# Mutating a minibinder against a head-closure protein

The binder covered a surface of the head-closure protein built from loops, where exposed tryptophan, tyrosine and leucine side chains lay among several acidic residues.

Target sequence: MQKIDTIVPKTQQLIWLNRNRMTKVLASSKRASNGALIVQQVKIPVGHAIEVGTLDGWMTRADFEALRTHNETTLSDFTLTLGSDVMQVIWDNISGIAIAGDDLYTLADGDETLTNVTMKFLTV

Starting minibinder: SEDEALARRFLTPGEARLVMELLAVGLRRHPRAIRRILRENPPEELRIFFSNALEPARRRAARAAQ

Co-folded model of the target and the binder:
Amino acid sequence: MQKIDTIVPKTQQLIWLNRNRMTKVLASSKRASNGALIVQQVKIPVGHAIEVGTLDGWMTRADFEALRTHNETTLSDFTLTLGSDVMQVIWDNISGIAIAGDDLYTLADGDETLTNVTMKFLTV
Amino acid sequence: SEDEALARRFLTPGEARLVMELLAVGLRRHPRAIRRILRENPPEELRIFFSNALEPARRRAARAAQ
């Protein structure tokens, strides 16, 4: 089951987009004057980016607007559930727009169907 | 077509025609999304998809009847 806090999208077509591309180690390097590479590394304990989306799947306008409202009103952490994966997160409003999507038909008075929906979260 | 036959399974002929017109617009703008939705969703999900696509037209009809 896919669930964002208390919101269960009807279509259940969310994918954890960066599941296999996550970085949990912060590293930096510099060159010493003798050419040696100096590397410092630390584990990132929290604040991991979680990117979720539909890709070519779809979401209803009702669910998208509920999630948009949640983004605008819920500034504290909440539970993100993606099947068996359960995480405490906040919305990632730091790296730009946290939730976006495309109207499937681009109707003048608005679509009830969206595709390419994206949502960004940070673990806490 | 296979898509039209599936739409007519759940919809009146008029509703099916409107959905096919919307799908033509969607195919121009999001061809991969339309094709994936129609191919990879089971019939019960497609019924919701078609009904959701018709919601603006149904709301307009309801307002006109008031």
């Amino acid at each position: 089951m896919q669930k964002i806090d208390t919101i269960v999208p009807k279509t259940q077509q969310l994918i954890w987009l960066n599941r296999n591309r996550m970085t949990k180690v912060l590293a930096s390097s510099k060159r010493a004057s003798n050419g040696a590479l100096i590397v410092q590394q630390v584990k990132i304990p929290v604040g991991h980016a979680i990117e979720v989306g539909t890709l070519d799947g779809w979401m209803t306008r009702a669910d998208f607007e509920a999630l948009r409202t949640h983004n605008e009103t819920t500034l504290s952490d909440f539970t993100l559930t993606l099947g068996s994966d359960v995480m405490q997160v906040i919305w990632d409003n730091i790296s730009g727009i946290a939730i976006a999507g495309d109207d499937l038909y681009t109707l003048a008075d608005g679509d009830e169907t969206l595709t390419n929906v994206t949502m960004k979260f940070l673990t806490v | 077509s296979e898509d039209e036959a599936l739409a007519r399974r759940f919809l009146t002929p008029g509703e099916a025609r409107l959905v096919m017109e919307l799908l033509a617009v969607g195919l121009r703008r999001h061809p991969r999304a339309i094709r994936r939705i129609l191919r990879e969703n089971p019939p019960e999900e497609l019924r919701i998809f078609f009904s959701n696509a018709l919601e603006p037209a149904r709301r307009r009809a309801a307002r006109a009847a008031q």

All structures and outcomes here came from computational prediction, not from experiment. Each candidate was compared with the parent sequence, the best design up to that point. Mutations always refer to the binder.

## R29W + F49W

With R29W + F49W, predicted binding appeared greatly diminished. In the parent, R29 on helix 2 had grazed target T106, while F49 on helix 4 had packed against target W58, L104 and T113. The candidate had no reliable pose. A larger ring may have crowded position 49, but neither mutation was isolated.

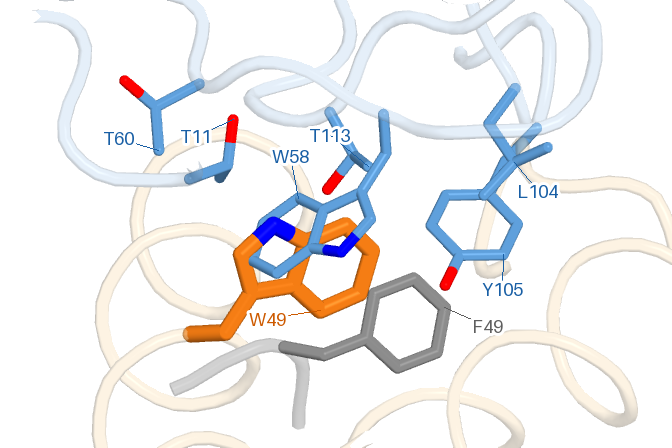
F49W laid onto the parent's pose near target W58, L104 and T113, with the old side chain gray, the new one orange and target residues blue. Only one of the repeated predictions is pictured each time, with dashes for its possible hydrogen bonds; only those that persist from model to model count as bonds in the text.

## L22I

Between the parent and L22I, the better predicted binder was the candidate, by a wide margin. On helix 2, leucine had touched target Y105 and L107. Isoleucine kept only Y105, which binder L23 now also reached, and binder N41 gained a hydrogen bond to target W58. The β-branched side chain may have seated the helix better. L22I was carried forward.

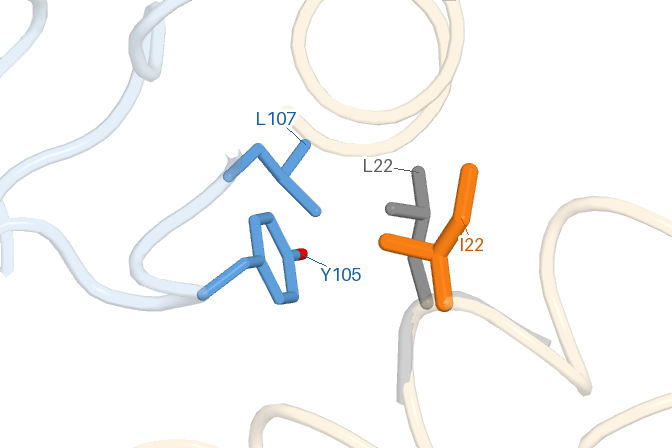
L22I beside target Y105 and L107.

## G26K + R60V

G26K + R60V rendered the binder much less potent in the prediction. G26 on helix 2 had lain just against target L104 and Y105, and R60 on helix 4 had formed a salt bridge with target D109. No dependable pose emerged. Lysine may have lacked room, and valine could not pair with a carboxylate.

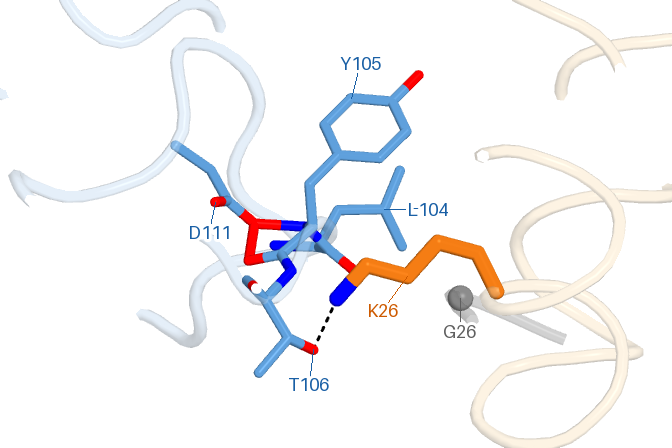
G26K beside target L104, Y105 and T106.

## N41S + P56D

In the presence of N41S + P56D, modelled binding appeared enhanced. Serine at loop position 41 lost asparagine's hydrogen bonds to target Q13 and W58. On helix 4, proline had made only glancing contacts, whereas aspartate packed against target Y105, L107, D111 and E112 and hydrogen-bonded to the E112 backbone.

That closer fit may have outweighed the nearby negative charges and the loss of binder R60's salt bridge, although the mutations were not separated. Both entered the parent sequence.

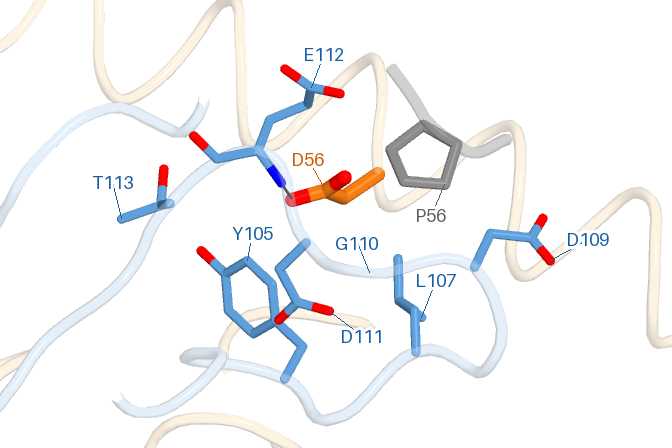
P56D among target Y105, L107, D111 and E112.

## A33D

Of the parent and A33D, the parent was predicted to bind far better. Alanine on helix 3 had packed against target D56 and T115. Aspartate added a hydrogen bond to T115 but put a negative charge beside target D56, and repulsion probably dominated.

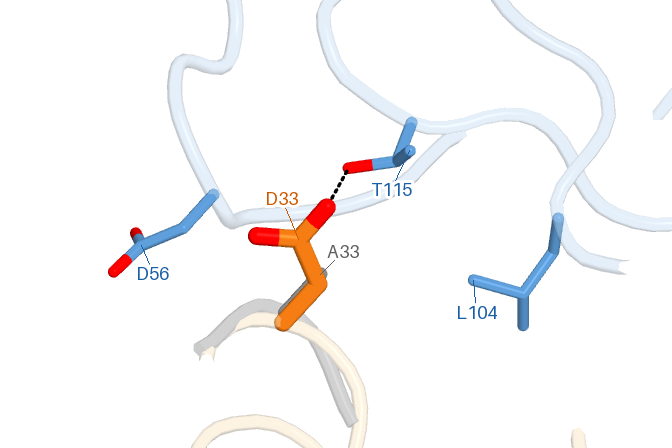
A33D beside target D56 and T115.

## H30R

H30R left the binder's computed potency about the same. At this loop position, arginine kept histidine's packing on target D102, L104 and T115, adding a salt bridge to D102 and a hydrogen bond to the D103 backbone. The extra polar contacts brought no clear benefit, and the parent was retained.

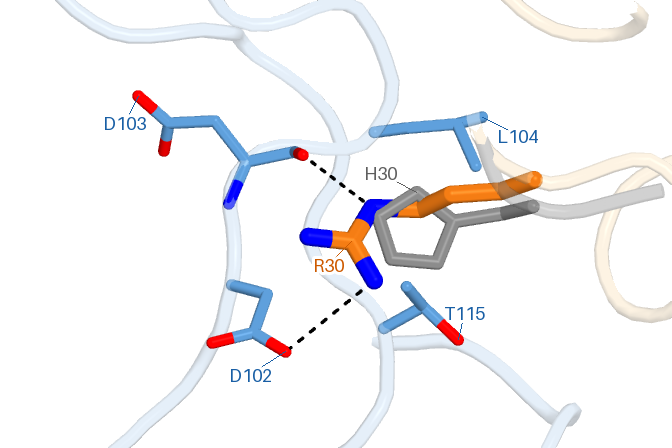
H30R beside target D102, D103, L104 and T115.

## I22L + N52P

With I22L + N52P, predicted binding fell sharply. The restored leucine still touched target Y105, but it reversed an earlier gain. On helix 4, proline lost N52's hydrogen bond to the target E112 backbone and may have distorted the helix. Both mutations could have contributed.

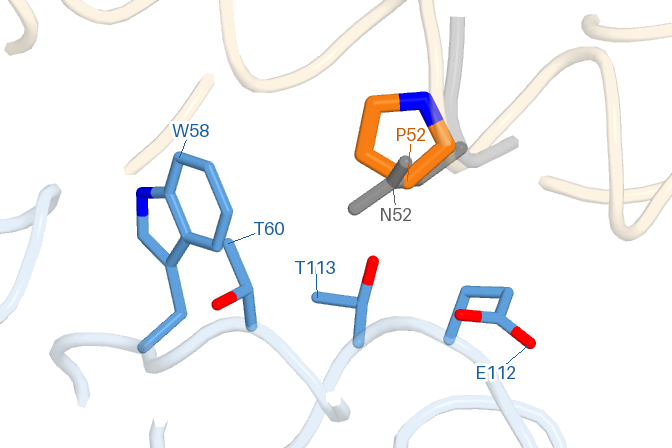
N52P near target E112 and T113.

## G26E + R60Y

Set against G26E + R60Y, the parent was by far the better predicted binder. G26 had skimmed target L104 and Y105, and R60 had rested on target L107. The candidate could not be placed confidently. Both charges had now fared badly at position 26, suggesting limited space, though position 60 changed each time too.

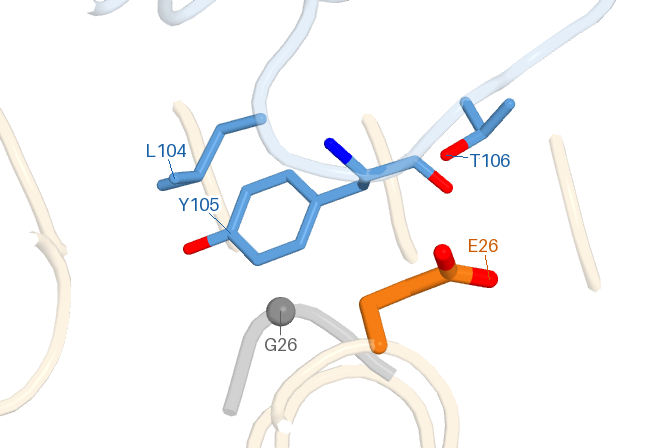
G26E beside target L104, Y105 and T106.

## A33M + E55R

A33M + E55R made the binder less potent in the model. Methionine extended alanine's contacts to target W58 and L104, while binder H30 lost its packing on target D102 and T115. On helix 4, arginine removed a like-charge pairing with target E112 but formed no salt bridge. Methionine may have displaced its neighbor, though it was not tested alone.

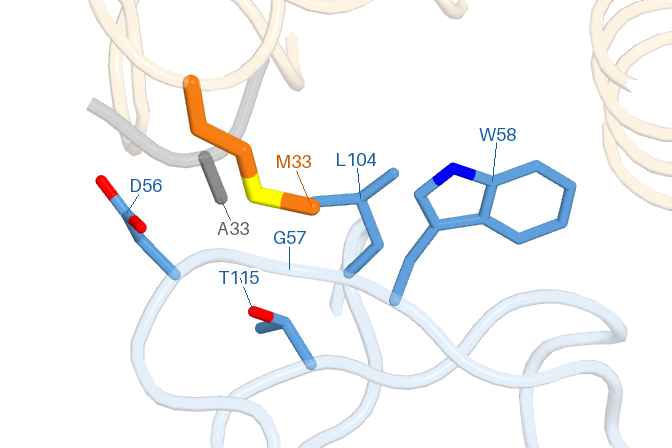
A33M among target D56, W58, L104 and T115.

## D56Y

In the presence of D56Y, modelled binding appeared much weaker. Tyrosine packed on the same target residues as aspartate, removed the like-charge pairings and hydrogen-bonded to the backbone of target D111, E112 and T113. Binder E55 and R60 lost their packing, hinting that the ring nudged helix 4, but the contacts did not readily explain so large a drop.

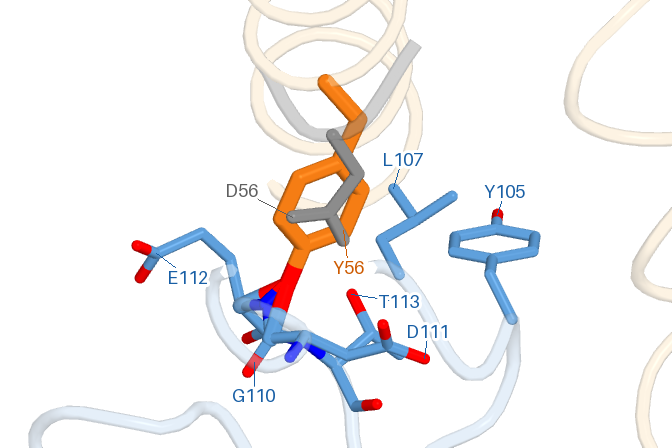
D56Y among target Y105, L107, D111 and E112.

## I37L + D56Y

Of the parent and I37L + D56Y, the prediction strongly favored the parent. I37 on helix 3 had packed against target W58, and binder D56 against the loop around target E112. No trustworthy pose was found. D56Y had already been costly alone, so leucine's share was unclear.

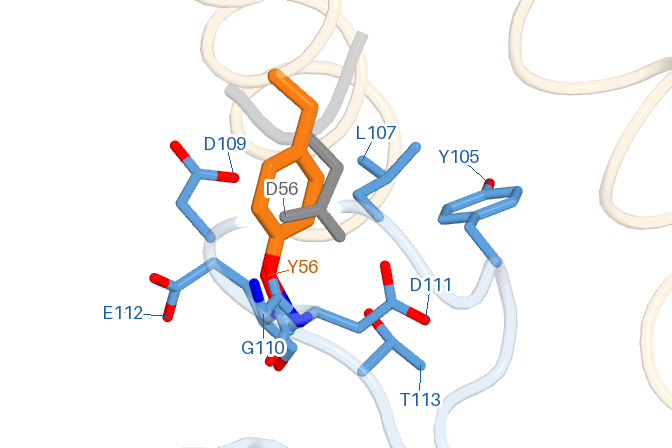
D56Y near target Y105, L107 and E112.

## S41D + E45V

S41D + E45V rendered the binder more potent in the prediction. Where serine had made little contact, aspartate hydrogen-bonded to target Q13 and W58. On helix 4, valine gave up glutamate's contacts with target T11 and Q13 and packed on W58. Binder R36 also reached target Q13 and G57.

The pair seemed to suit tryptophan, which offers both a hydrogen-bond donor and a nonpolar face. Both mutations were carried forward.

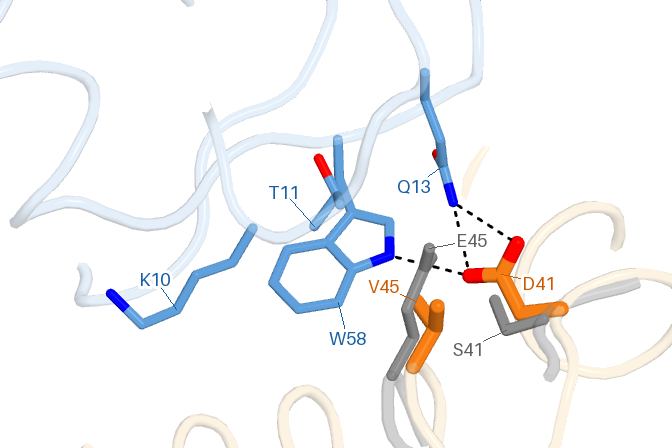
S41D and E45V near target T11, Q13 and W58.

## I37L + E55V

With I37L + E55V, computed binding appeared severely diminished. I37 had rested on target W58 and E55 on target E112, and the candidate's pose was uncertain. Both I37L candidates had lost a reliable pose, suggesting that isoleucine's shape mattered, but valine's poor helix propensity offered another explanation.

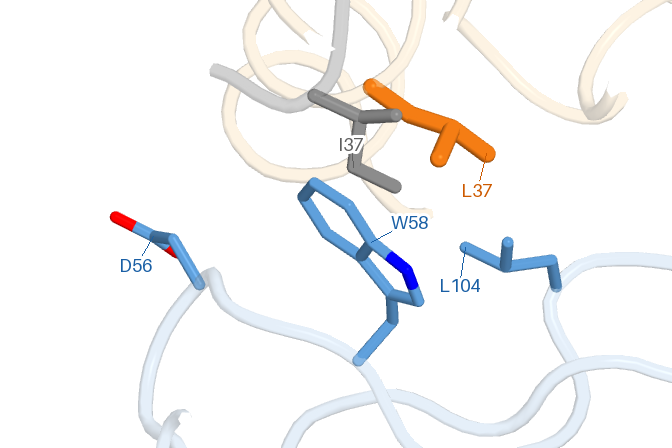
I37L near target D56, W58 and L104.

## V25I + D41S

Between the parent and V25I + D41S, the parent was expected to bind much better. Isoleucine on helix 2 kept valine's contact with target Y105. Serine lost the hydrogen bonds to target Q13 and W58, and binder R36 lost hold of target Q13 and G57. Serine may have been tolerated earlier because binder E45 then bonded to Q13, though V25I could also have contributed.

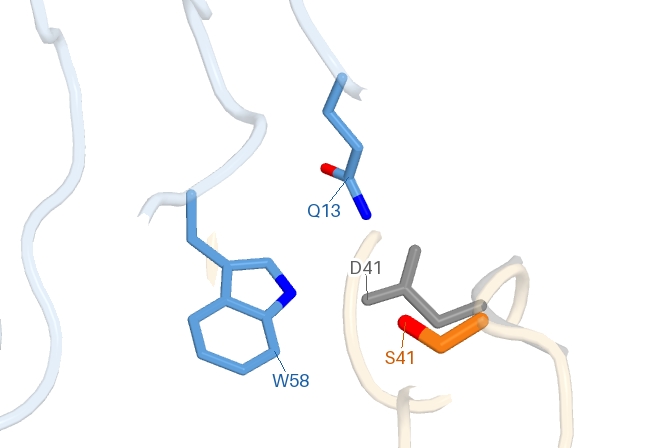
D41S beside target Q13 and W58.

## D41S + N52Q

D41S + N52Q left the binder far less potent in the model. The same contacts from binder positions 41 and 36 disappeared. Glutamine, one carbon longer than asparagine, still packed on target E112 but missed its backbone hydrogen bond. Either loss could have mattered.

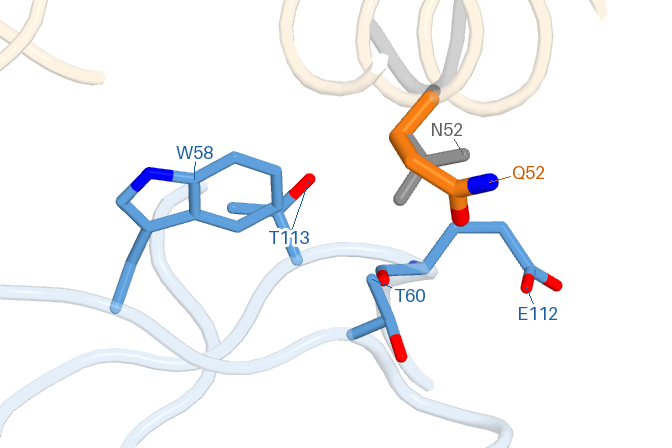
N52Q near target E112 and T113.

## F49G

In the presence of F49G, predicted binding appeared diminished. Phenylalanine had spanned target W58, L104 and T113, whereas glycine only brushed W58. Binder I34 and A53 gained contact with target Y105, apparently too little to replace the ring. The parent was retained.

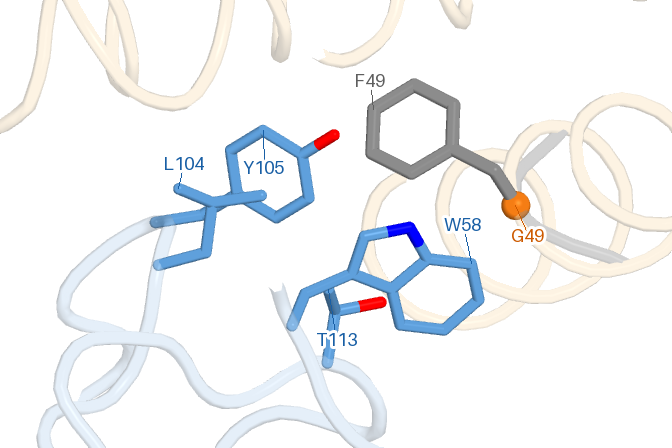
F49G among target W58, L104 and T113.

## The resulting design and the target's preferences

The best design carried L22I + N41D + E45V + P56D relative to the start. It was predicted to bind far better, with a confidently modelled interface.

Final sequence: SEDEALARRFLTPGEARLVMEILAVGLRRHPRAIRRILREDPPEVLRIFFSNALEDARRRAARAAQ

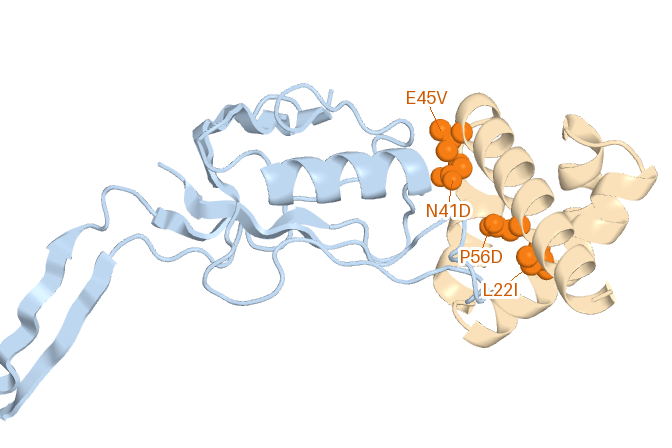
The final complex, with the target pale blue, the binder pale orange and side chains that differ from the start as orange spheres.

The predictions favored nonpolar cover for the target's aromatic residues. Binder I22, L23 and V25 covered target Y105, while binder I37, V45, I48 and F49 surrounded target W58. Isoleucine at 22 and phenylalanine at 49 had the most direct support, from single mutations.

Short polar side chains were favored around this core: binder D41 for target Q13 and W58, and binder N52 and D56 for the target E112 backbone. Histidine and arginine served about equally at binder position 30.

The predictions argued against aspartate at 33, glycine at 49 and tyrosine at 56. Less certainly, because the mutations came in pairs, they disfavored long charged residues at 26, methionine at 33, leucine at 37, tryptophan at 49 and replacement of N52. Fit appeared to matter more than simply adding contacts or opposite charges.